User: The target, a bacterial glutaredoxin domain-containing protein, has this sequence: MDERYIIIGRSSCPFCIMAQDVLVAKGGQYIFLDYEEDRQILEEYKVFHNQETVPIVLSNNLKTGMVKQVGGYTDLLEHIGV

The starting antibody Fv is: VH: QVQLQESGPGLVKPSETLSLTCTVSGGSISSRGYKWGWIRQPPGKGLEWIGSISSRRSTNYNPSLKSRVTISVDTSKNQFSLKMNSMTAADTAVYYCAREPDGSEPENEDDEDLLKDYWGQGTLVTVSS VL: QSALTQPPSVSGAPGQRVAISCTGSSANIGAGPWVHWYQQLPRTAPKLLIYGNNYRPSGVPDRFSGSQSGTSASLVITGLQPEDEADYFCQSYDLILSTWVFGTGTKVTVL

Predicted structure:
């Protein structure tokens, strides 16, 4: 409820599109950080989060400001299904 | 290229515990963004998803099997494993390990080519007295 | 329900179109863009054919297509070829179970 998701990826990535579609369907808040045209930044995010795939999904708790890594697409499904 | 190989006993007695191991080569099991799963198929029948584990050790299990299933990861051996307690004749099946699709790897120009599932060849487990 | 419903078999002549239905519920197929399809040739492991309702991995011919409407999904094979004779399984995430579920499977026979 008080979570906003941050989706880091590429606009051409089907899993990135699917992640956004899932959040729209569930009424979830999200920001999509599209690095289709800046692969160097995306690679820096991959290194920082130790995640080889996109989307890289983070959750932002709007009450506390905490940001946590959710993971990939399936991790998002499991996170929102609870 | 990622390859998965199941290993373990092909014969298990009723009520005993099945223990299978999947060895991953050509890729790292500790990298995030992938799920590592077990699927089974009774002879001549359909597929049944058993469960999966992430590199962060988060597990998800088929509710009908959850009480008797444990999936774990050994990153030092690049392996993940299935334990299933209280085996019965109904558990006779081919067991597959797999890397489940969960995202794309954009390091190459052909992102669609990177979204491939990888399955082991399968191992038949027979439960017989 | 722990399985999605598929017809046990469908058949067609070479060059024809066949469609395979996959019937689920508002908790799974109807809840998001997560239907996958697998092809299983005899005595082999399944291979991903379609993901996210309608995306095709590289190497899968464009005569294979997927779609979803309501609580059902469909795999369509156009220009049916002898090598398409196989078992086909759908798979969907289920929000109530919080797990993945497979369909019952469909044998495609090429006449």
């Amino acid at each position: 409820m008080d979570e906003r998701y941050i989706i880091i990826g590429r606009s051409s990535c089907p899993f990135c599109i699917m992640a956004q579609d899932v959040l729209v369907a569930k009424g979830g808040q999200y920001i999509f950080l599209d690095y289709e045209e800046d692969r160097q930044i995306l690679e820096e995010y991959k290194v920082f989060h130790n995640q080889e795939t996109v989307p890289i999904v983070l959750s932002n708790n709007l009450k506390t400001g905490m940001v946590k890594q959710v993971g990939g697409y399936t991790d998002l499904l499991e996170h929102i299904g609870v | 290229q990622v390859q998965l190989q199941e290993s373990g006993p092909g014969l298990v007695k009723p009520s005993e515990t099945l223990s299978l191991t999947c060895t991953v080569s050509g890729g790292s099991i500790s990298s995030r963004g992938y799920k590592w799963g077990w699927i089974r198929q009774p002879p001549g029948k359909g597929l049944e998803w058993i469960g999966s584990i992430s590199s962060r050790r988060s597990t998800n299990y088929n509710p009908s099997l959850k009480s008797r299933v444990t999936i774990s990861v050994d990153t030092s051996k690049n392996q993940f494993s299935l334990k299933m307690n209280s085996m019965t004749a109904a558990d006779t099946a081919v067991y597959y390990c797999a890397r489940e699709p969960d995202g794309s790897e954009p390091e190459n120009e052909d992102d669609e080519d990177l979204l491939k599932d990888y399955w082991g060849q399968g191992t038949l487990v027979t439960v017989s007295s | 329900q722990s399985a999605l419903t598929q017809p046990p078999s469908v058949s067609g002549a070479p060059g024809q179109r066949v469609a395979i239905s996959c019937t689920g519920s508002s908790a799974n197929i109807g809840a998001g863009p997560w239907v996958h399809w697998y092809q299983q040739l005899p005595r082999t492991a399944p291979k991903l054919l379609i993901y996210g309702n309608n995306y095709r991995p590289s190497g899968v011919p464009d005569r294979f297509s997927g779609s979803q409407s309501g609580t059902s999904a469909s795999l369509v094979i156009t220009g049916l070829q002898p090598e398409d004779e196989a078992d086909y399984f759908c798979q969907s995430y289920d929000l109530i179970l919080s797990t993945w579920v497979f369909g019952t499977g469909t044998k495609v026979t090429v006449l």

Where does it sit?

Reply: The heavy chain meets the target's Asn50 to Val54 loop, the strand at Gln69 and Val70, and the helix from Tyr73 to Glu78. The light chain covers Pro14, Phe15, Met18, Val22 and Leu77. All structures and outcomes here come from prediction, not measurement. H: and L: mark the antibody's chains, each numbered sequentially, and target residues have no prefix.

User: What does L:P33Y do?

Reply: L:Pro33, in CDR-L1, rests against Val22. The mutant ranks far worse than the starting design. It has no reliable modelled pose, so its contacts are unknown, but tyrosine may be too bulky here, or the loop may need proline's rigidity.

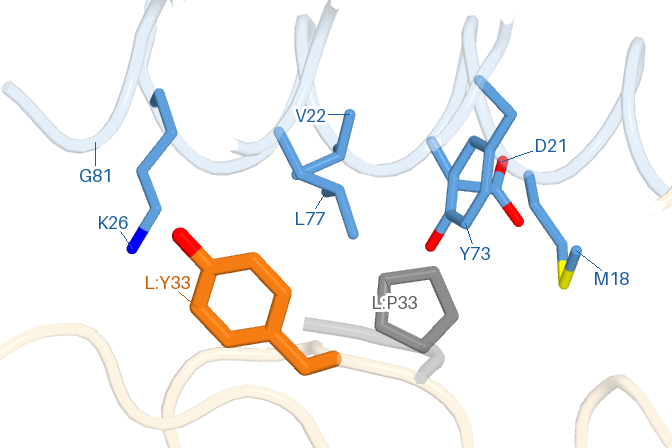
L:P33Y near Met18, Val22 and Tyr73, with the old side chain gray, the new one orange and target residues blue. Dashes in these pictures mark polar contacts in a single prediction; only those that persist from model to model count as bonds in the text.

User: And H:G103N?

Reply: H:Gly103, in CDR-H3, grazes Phe15, Thr53 and Val54. With asparagine, the design is predicted to bind worse. The new side chain meets Thr53 and hydrogen-bonds to the Tyr73 backbone, but neighbouring H:Asp102 loses its Tyr73 packing and its bond to the Thr74 backbone. Making room probably disturbs that neighbour.

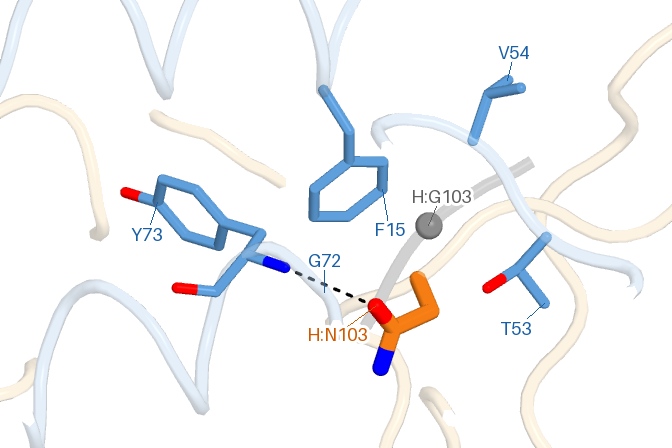
H:G103N with Phe15, Thr53, Val54 and Tyr73.

User: What about L:Y55H?

Reply: L:Tyr55, in CDR-L2, lies against Pro14 and Met18. This mutant ranks worse. Histidine keeps no lasting hold on the target, and H:Asp102 loses its Tyr73 packing. A smaller, more polar ring seems a poor cover for this hydrophobic patch.

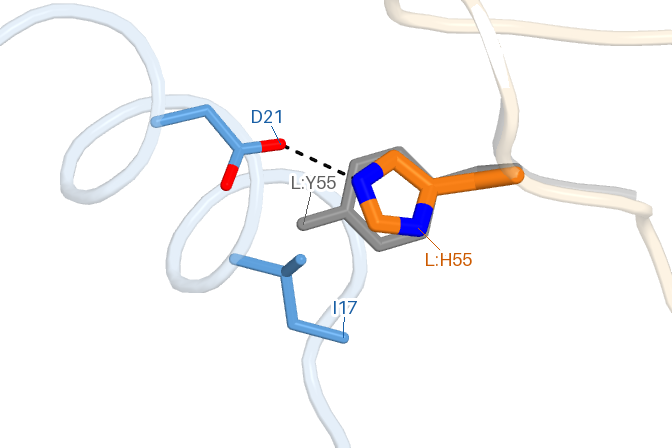
L:Y55H near Ile17 and Asp21, with the old binder superimposed on the new pose.

User: How does H:L114F fare?

Reply: H:Leu114, in CDR-H3, has no consistent target contact. The mutant is predicted to bind better and becomes the best design so far. Phenylalanine only brushes Arg10, while L:Trp100 gains packing against Thr74, so the benefit may be indirect.

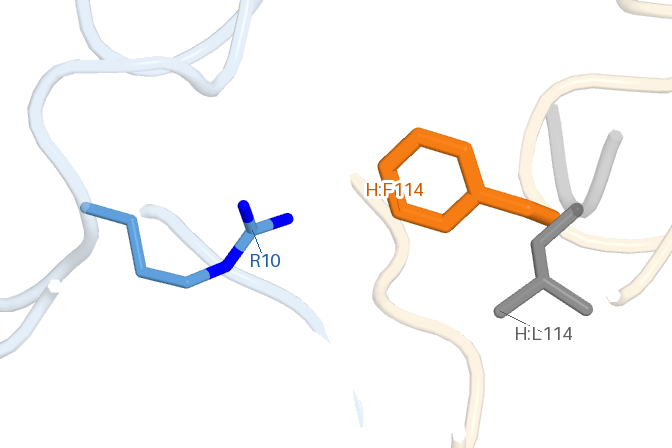
H:L114F beside Arg10.

User: What happens with H:N60T?

Reply: H:Asn60, in CDR-H2, hydrogen-bonds to Glu78. Threonine ranks worse than the best design so far. It makes a hydrogen bond to Glu78 too, so the contacts leave the drop unexplained.

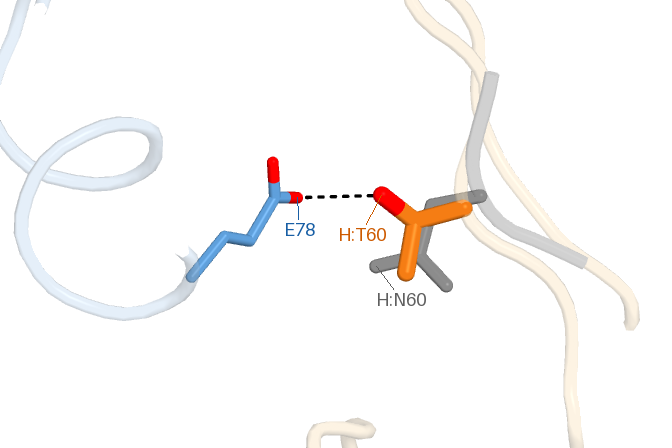
H:N60T beside Glu78.

User: And H:R56S, in the same loop?

Reply: H:Arg56 hydrogen-bonds to the backbone of Gln69 and Val70. Predicted binding is worse with serine. Both bonds disappear with nothing in their place, presumably because serine is too short to reach the strand.

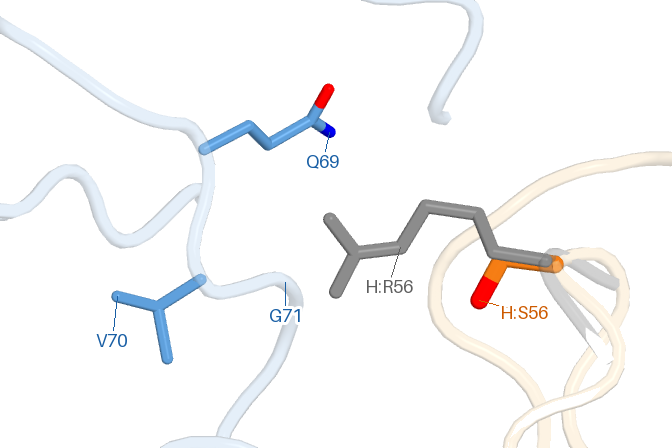
H:R56S with Gln69, Val70 and Gly71.

User: What does H:L115I change?

Reply: H:Leu115, in CDR-H3, sits against Phe15. The mutant ranks better, so it joins H:L114F in the best design so far. Isoleucine touches the same ring. Its branching nearer the backbone may improve the fit or steady the loop, though the contacts show no difference.

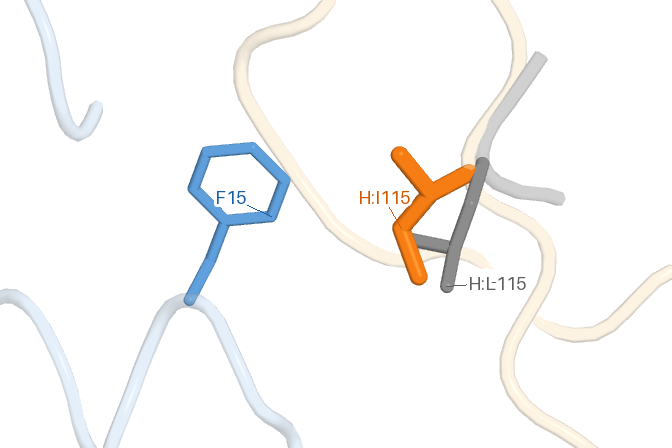
H:L115I beside Phe15.

User: How about L:Y55L?

Reply: This replaces the tyrosine covering Pro14 and Met18, and the design is predicted to bind far worse. Leucine keeps Pro14 but misses Met18. Elsewhere, H:Asp113 loses its salt bridge to Arg10 and its contact with Cys13. Hydrophobicity alone appears insufficient without tyrosine's reach and broad face.

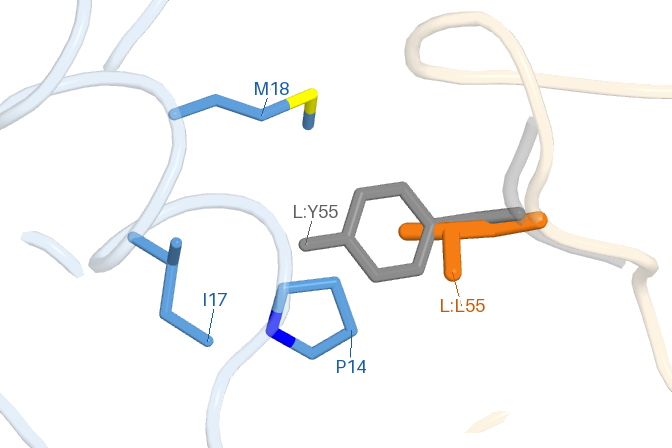
L:Y55L with Pro14, Ile17 and Met18.

User: What comes of H:E100G?

Reply: H:Glu100, at the base of CDR-H3, makes no persistent contact with the target. Glycine ranks better and is carried forward. It makes no lasting contact either, and H:Asn60 even loses its hydrogen bond to Glu78. The interface does not explain the gain, but removing a charge or letting the loop settle differently might.

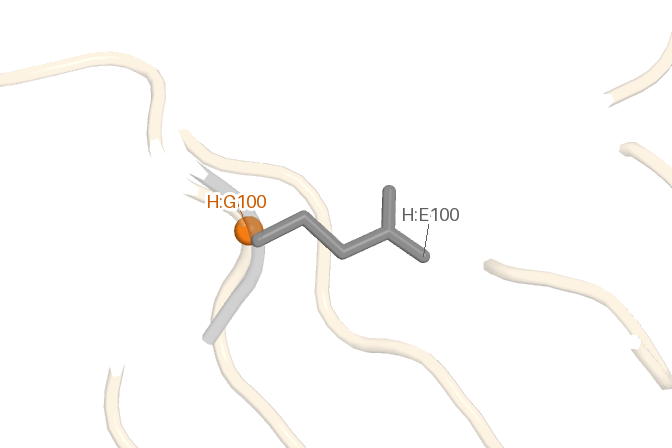
H:E100G, with no target residue close enough to draw.

User: And H:D102L?

Reply: H:Asp102 nestles against Thr74 and hydrogen-bonds to both its side chain and its backbone. The mutant ranks far worse than the best design so far. Leucine cannot form those bonds and only skims Phe15, Tyr73 and Thr74. Backbone NH groups at the start of a helix often welcome a carboxylate, which is likely what aspartate supplies.

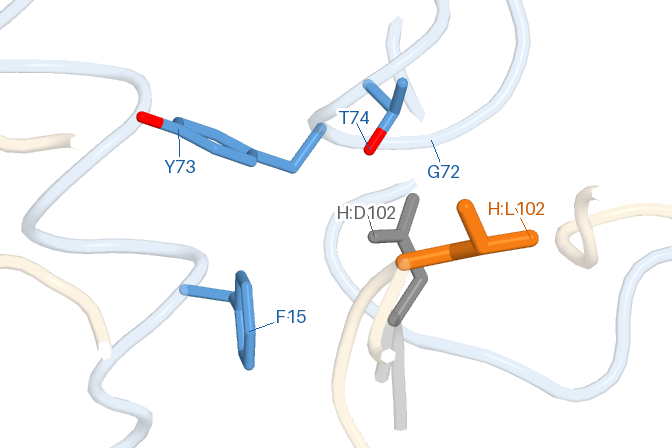
H:D102L with Phe15, Tyr73 and Thr74.

User: What does L:Y55R give?

Reply: Again the tyrosine on Pro14 and Met18 is replaced, and predicted binding is far worse. Arginine, despite its length, holds only Pro14. Histidine, leucine and arginine all lose Met18, which suggests that a large aromatic ring is needed to span both residues.

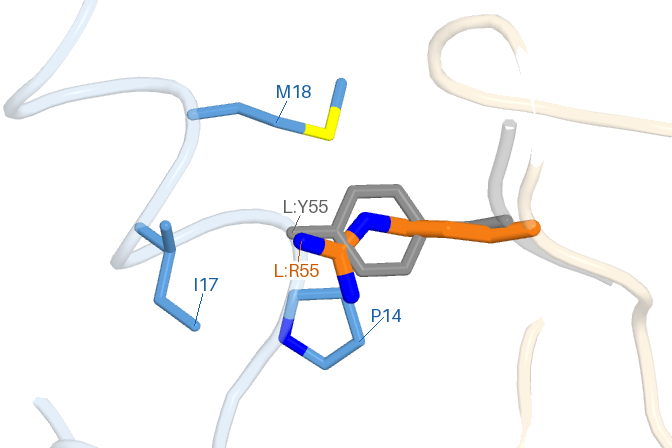
L:Y55R with Pro14, Ile17 and Met18.

User: How does H:Y34N do?

Reply: H:Tyr34, in CDR-H1, lies along Glu52 and Thr53 and hydrogen-bonds to Glu52. Asparagine ranks worse. It makes just a glancing contact with Thr53, and although H:Glu105 now meets that residue, this apparently cannot replace the ring and its hydrogen bond.

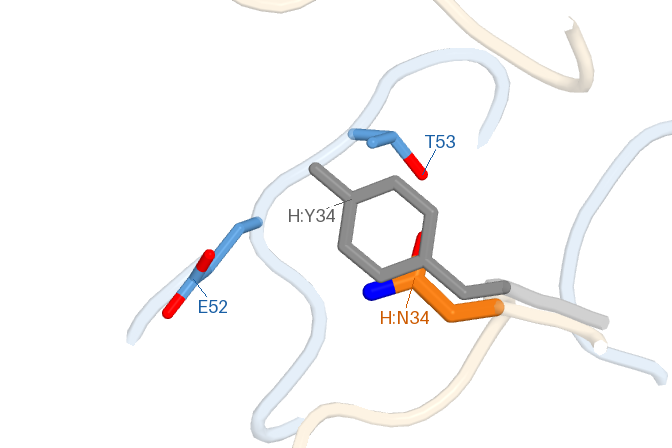
H:Y34N with Glu52 and Thr53.

User: And next door, H:G33E?

Reply: H:Gly33 lightly touches Gln51, Thr53, Gly72 and Asp75. This mutant is predicted to bind far worse. Glutamate presses against Gln51 and the surrounding contacts rearrange. H:Arg32 gains a salt bridge to Glu52, H:Arg56 bonds to the Asn50 backbone, and H:Phe114 meets Glu52. However, H:Arg32 loses its backbone pairing with Asn50 and its packing against Asn50 and Gln51. The spot is probably too tight, and too near Asp75, for an acidic side chain.

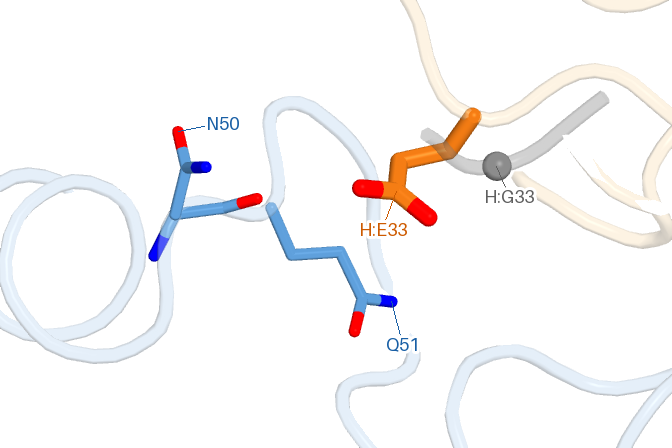
H:G33E near Asn50 and Gln51, with the old binder superimposed on the new pose.

User: What about H:K35N?

Reply: H:Lys35 lies against Thr74 and Asp75 and forms salt bridges with Asp75 and Glu78. The mutation makes the design rank worse. Asparagine retains only Thr74, while H:Arg32 loses packing against Asn50 and L:Trp100 against Thr74. A short, neutral side chain likely leaves the acidic pair without a partner.

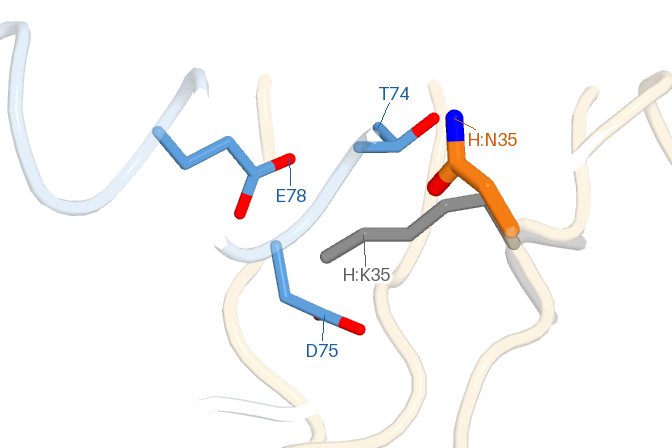
H:K35N with Thr74, Asp75 and Glu78.

User: Does H:S31I make a difference?

Reply: H:Ser31 touches Glu52 and hydrogen-bonds to its backbone. The mutant ranks about level with the best design so far, which stays unchanged. Isoleucine gives up the bond but rests against both Gln51 and Glu52, perhaps an even trade.

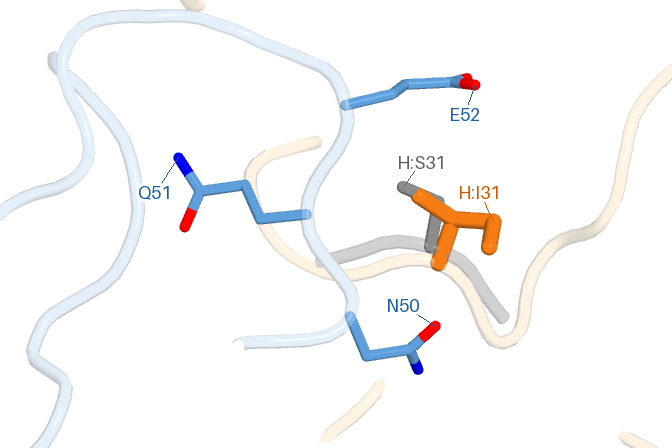
H:S31I with Asn50, Gln51 and Glu52.

User: And L:L95I?

Reply: L:Leu95, in CDR-L3, leans on Lys26. With isoleucine, the design is predicted to bind worse. The side chain contacts Val82 instead, and L:Tyr93 loses its packing against Glu78. The altered branching may shift the loop.

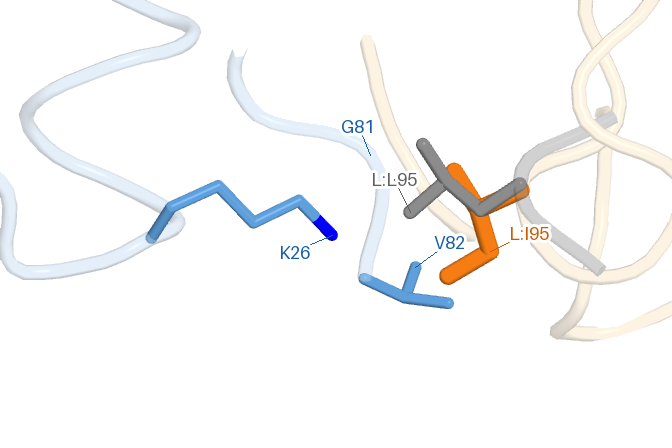
L:L95I with Lys26, Gly81 and Val82.

User: Which design is best overall?

Reply: The one combining H:L114F, H:L115I and H:E100G, all in CDR-H3. It ranks far better than the start, and its interface is predicted with confidence.

Its sequence is: VH: QVQLQESGPGLVKPSETLSLTCTVSGGSISSRGYKWGWIRQPPGKGLEWIGSISSRRSTNYNPSLKSRVTISVDTSKNQFSLKMNSMTAADTAVYYCARGPDGSEPENEDDEDFIKDYWGQGTLVTVSS VL: QSALTQPPSVSGAPGQRVAISCTGSSANIGAGPWVHWYQQLPRTAPKLLIYGNNYRPSGVPDRFSGSQSGTSASLVITGLQPEDEADYFCQSYDLILSTWVFGTGTKVTVL

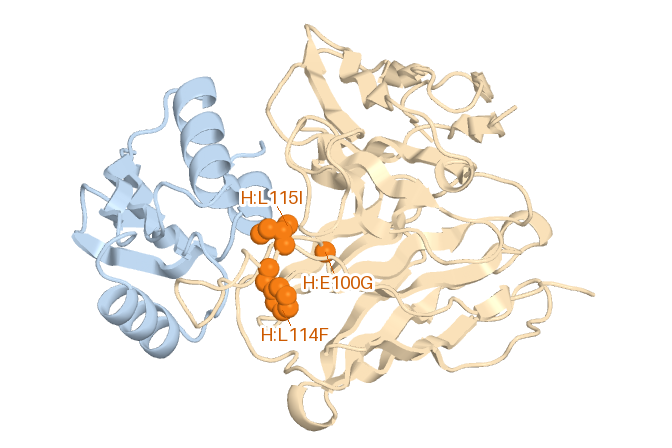
The final complex, with the target pale blue, the binder pale orange and side chains that differ from the start as orange spheres.

User: So what does this target want from a binder?

Reply: On the hydrophobic side, the predictions favor tyrosine at L:55 spanning Pro14 and Met18, proline at L:33 against Val22, and isoleucine over leucine at H:115 against Phe15. At L:95, beside Lys26, they prefer leucine. L:Trp34, L:Tyr51, L:Tyr93 and L:Trp100 add aromatic packing, though no mutant tests them.

On the polar side, they favor aspartate at H:102 for Thr74, lysine at H:35 for Asp75 and Glu78, a long hydrogen-bond donor such as arginine at H:56 for the Gln69 and Val70 backbone, and tyrosine at H:34 for Glu52 and Thr53. Asparagine is preferred to threonine at H:60, while H:31 tolerates serine or isoleucine.

Phenylalanine at H:114 and glycine at H:100 are favored despite little or no direct contact. The predictions argue against filling the glycine positions H:33 and H:103, adding bulk at L:33, replacing L:Tyr55, or trading the anchoring charges for neutral side chains.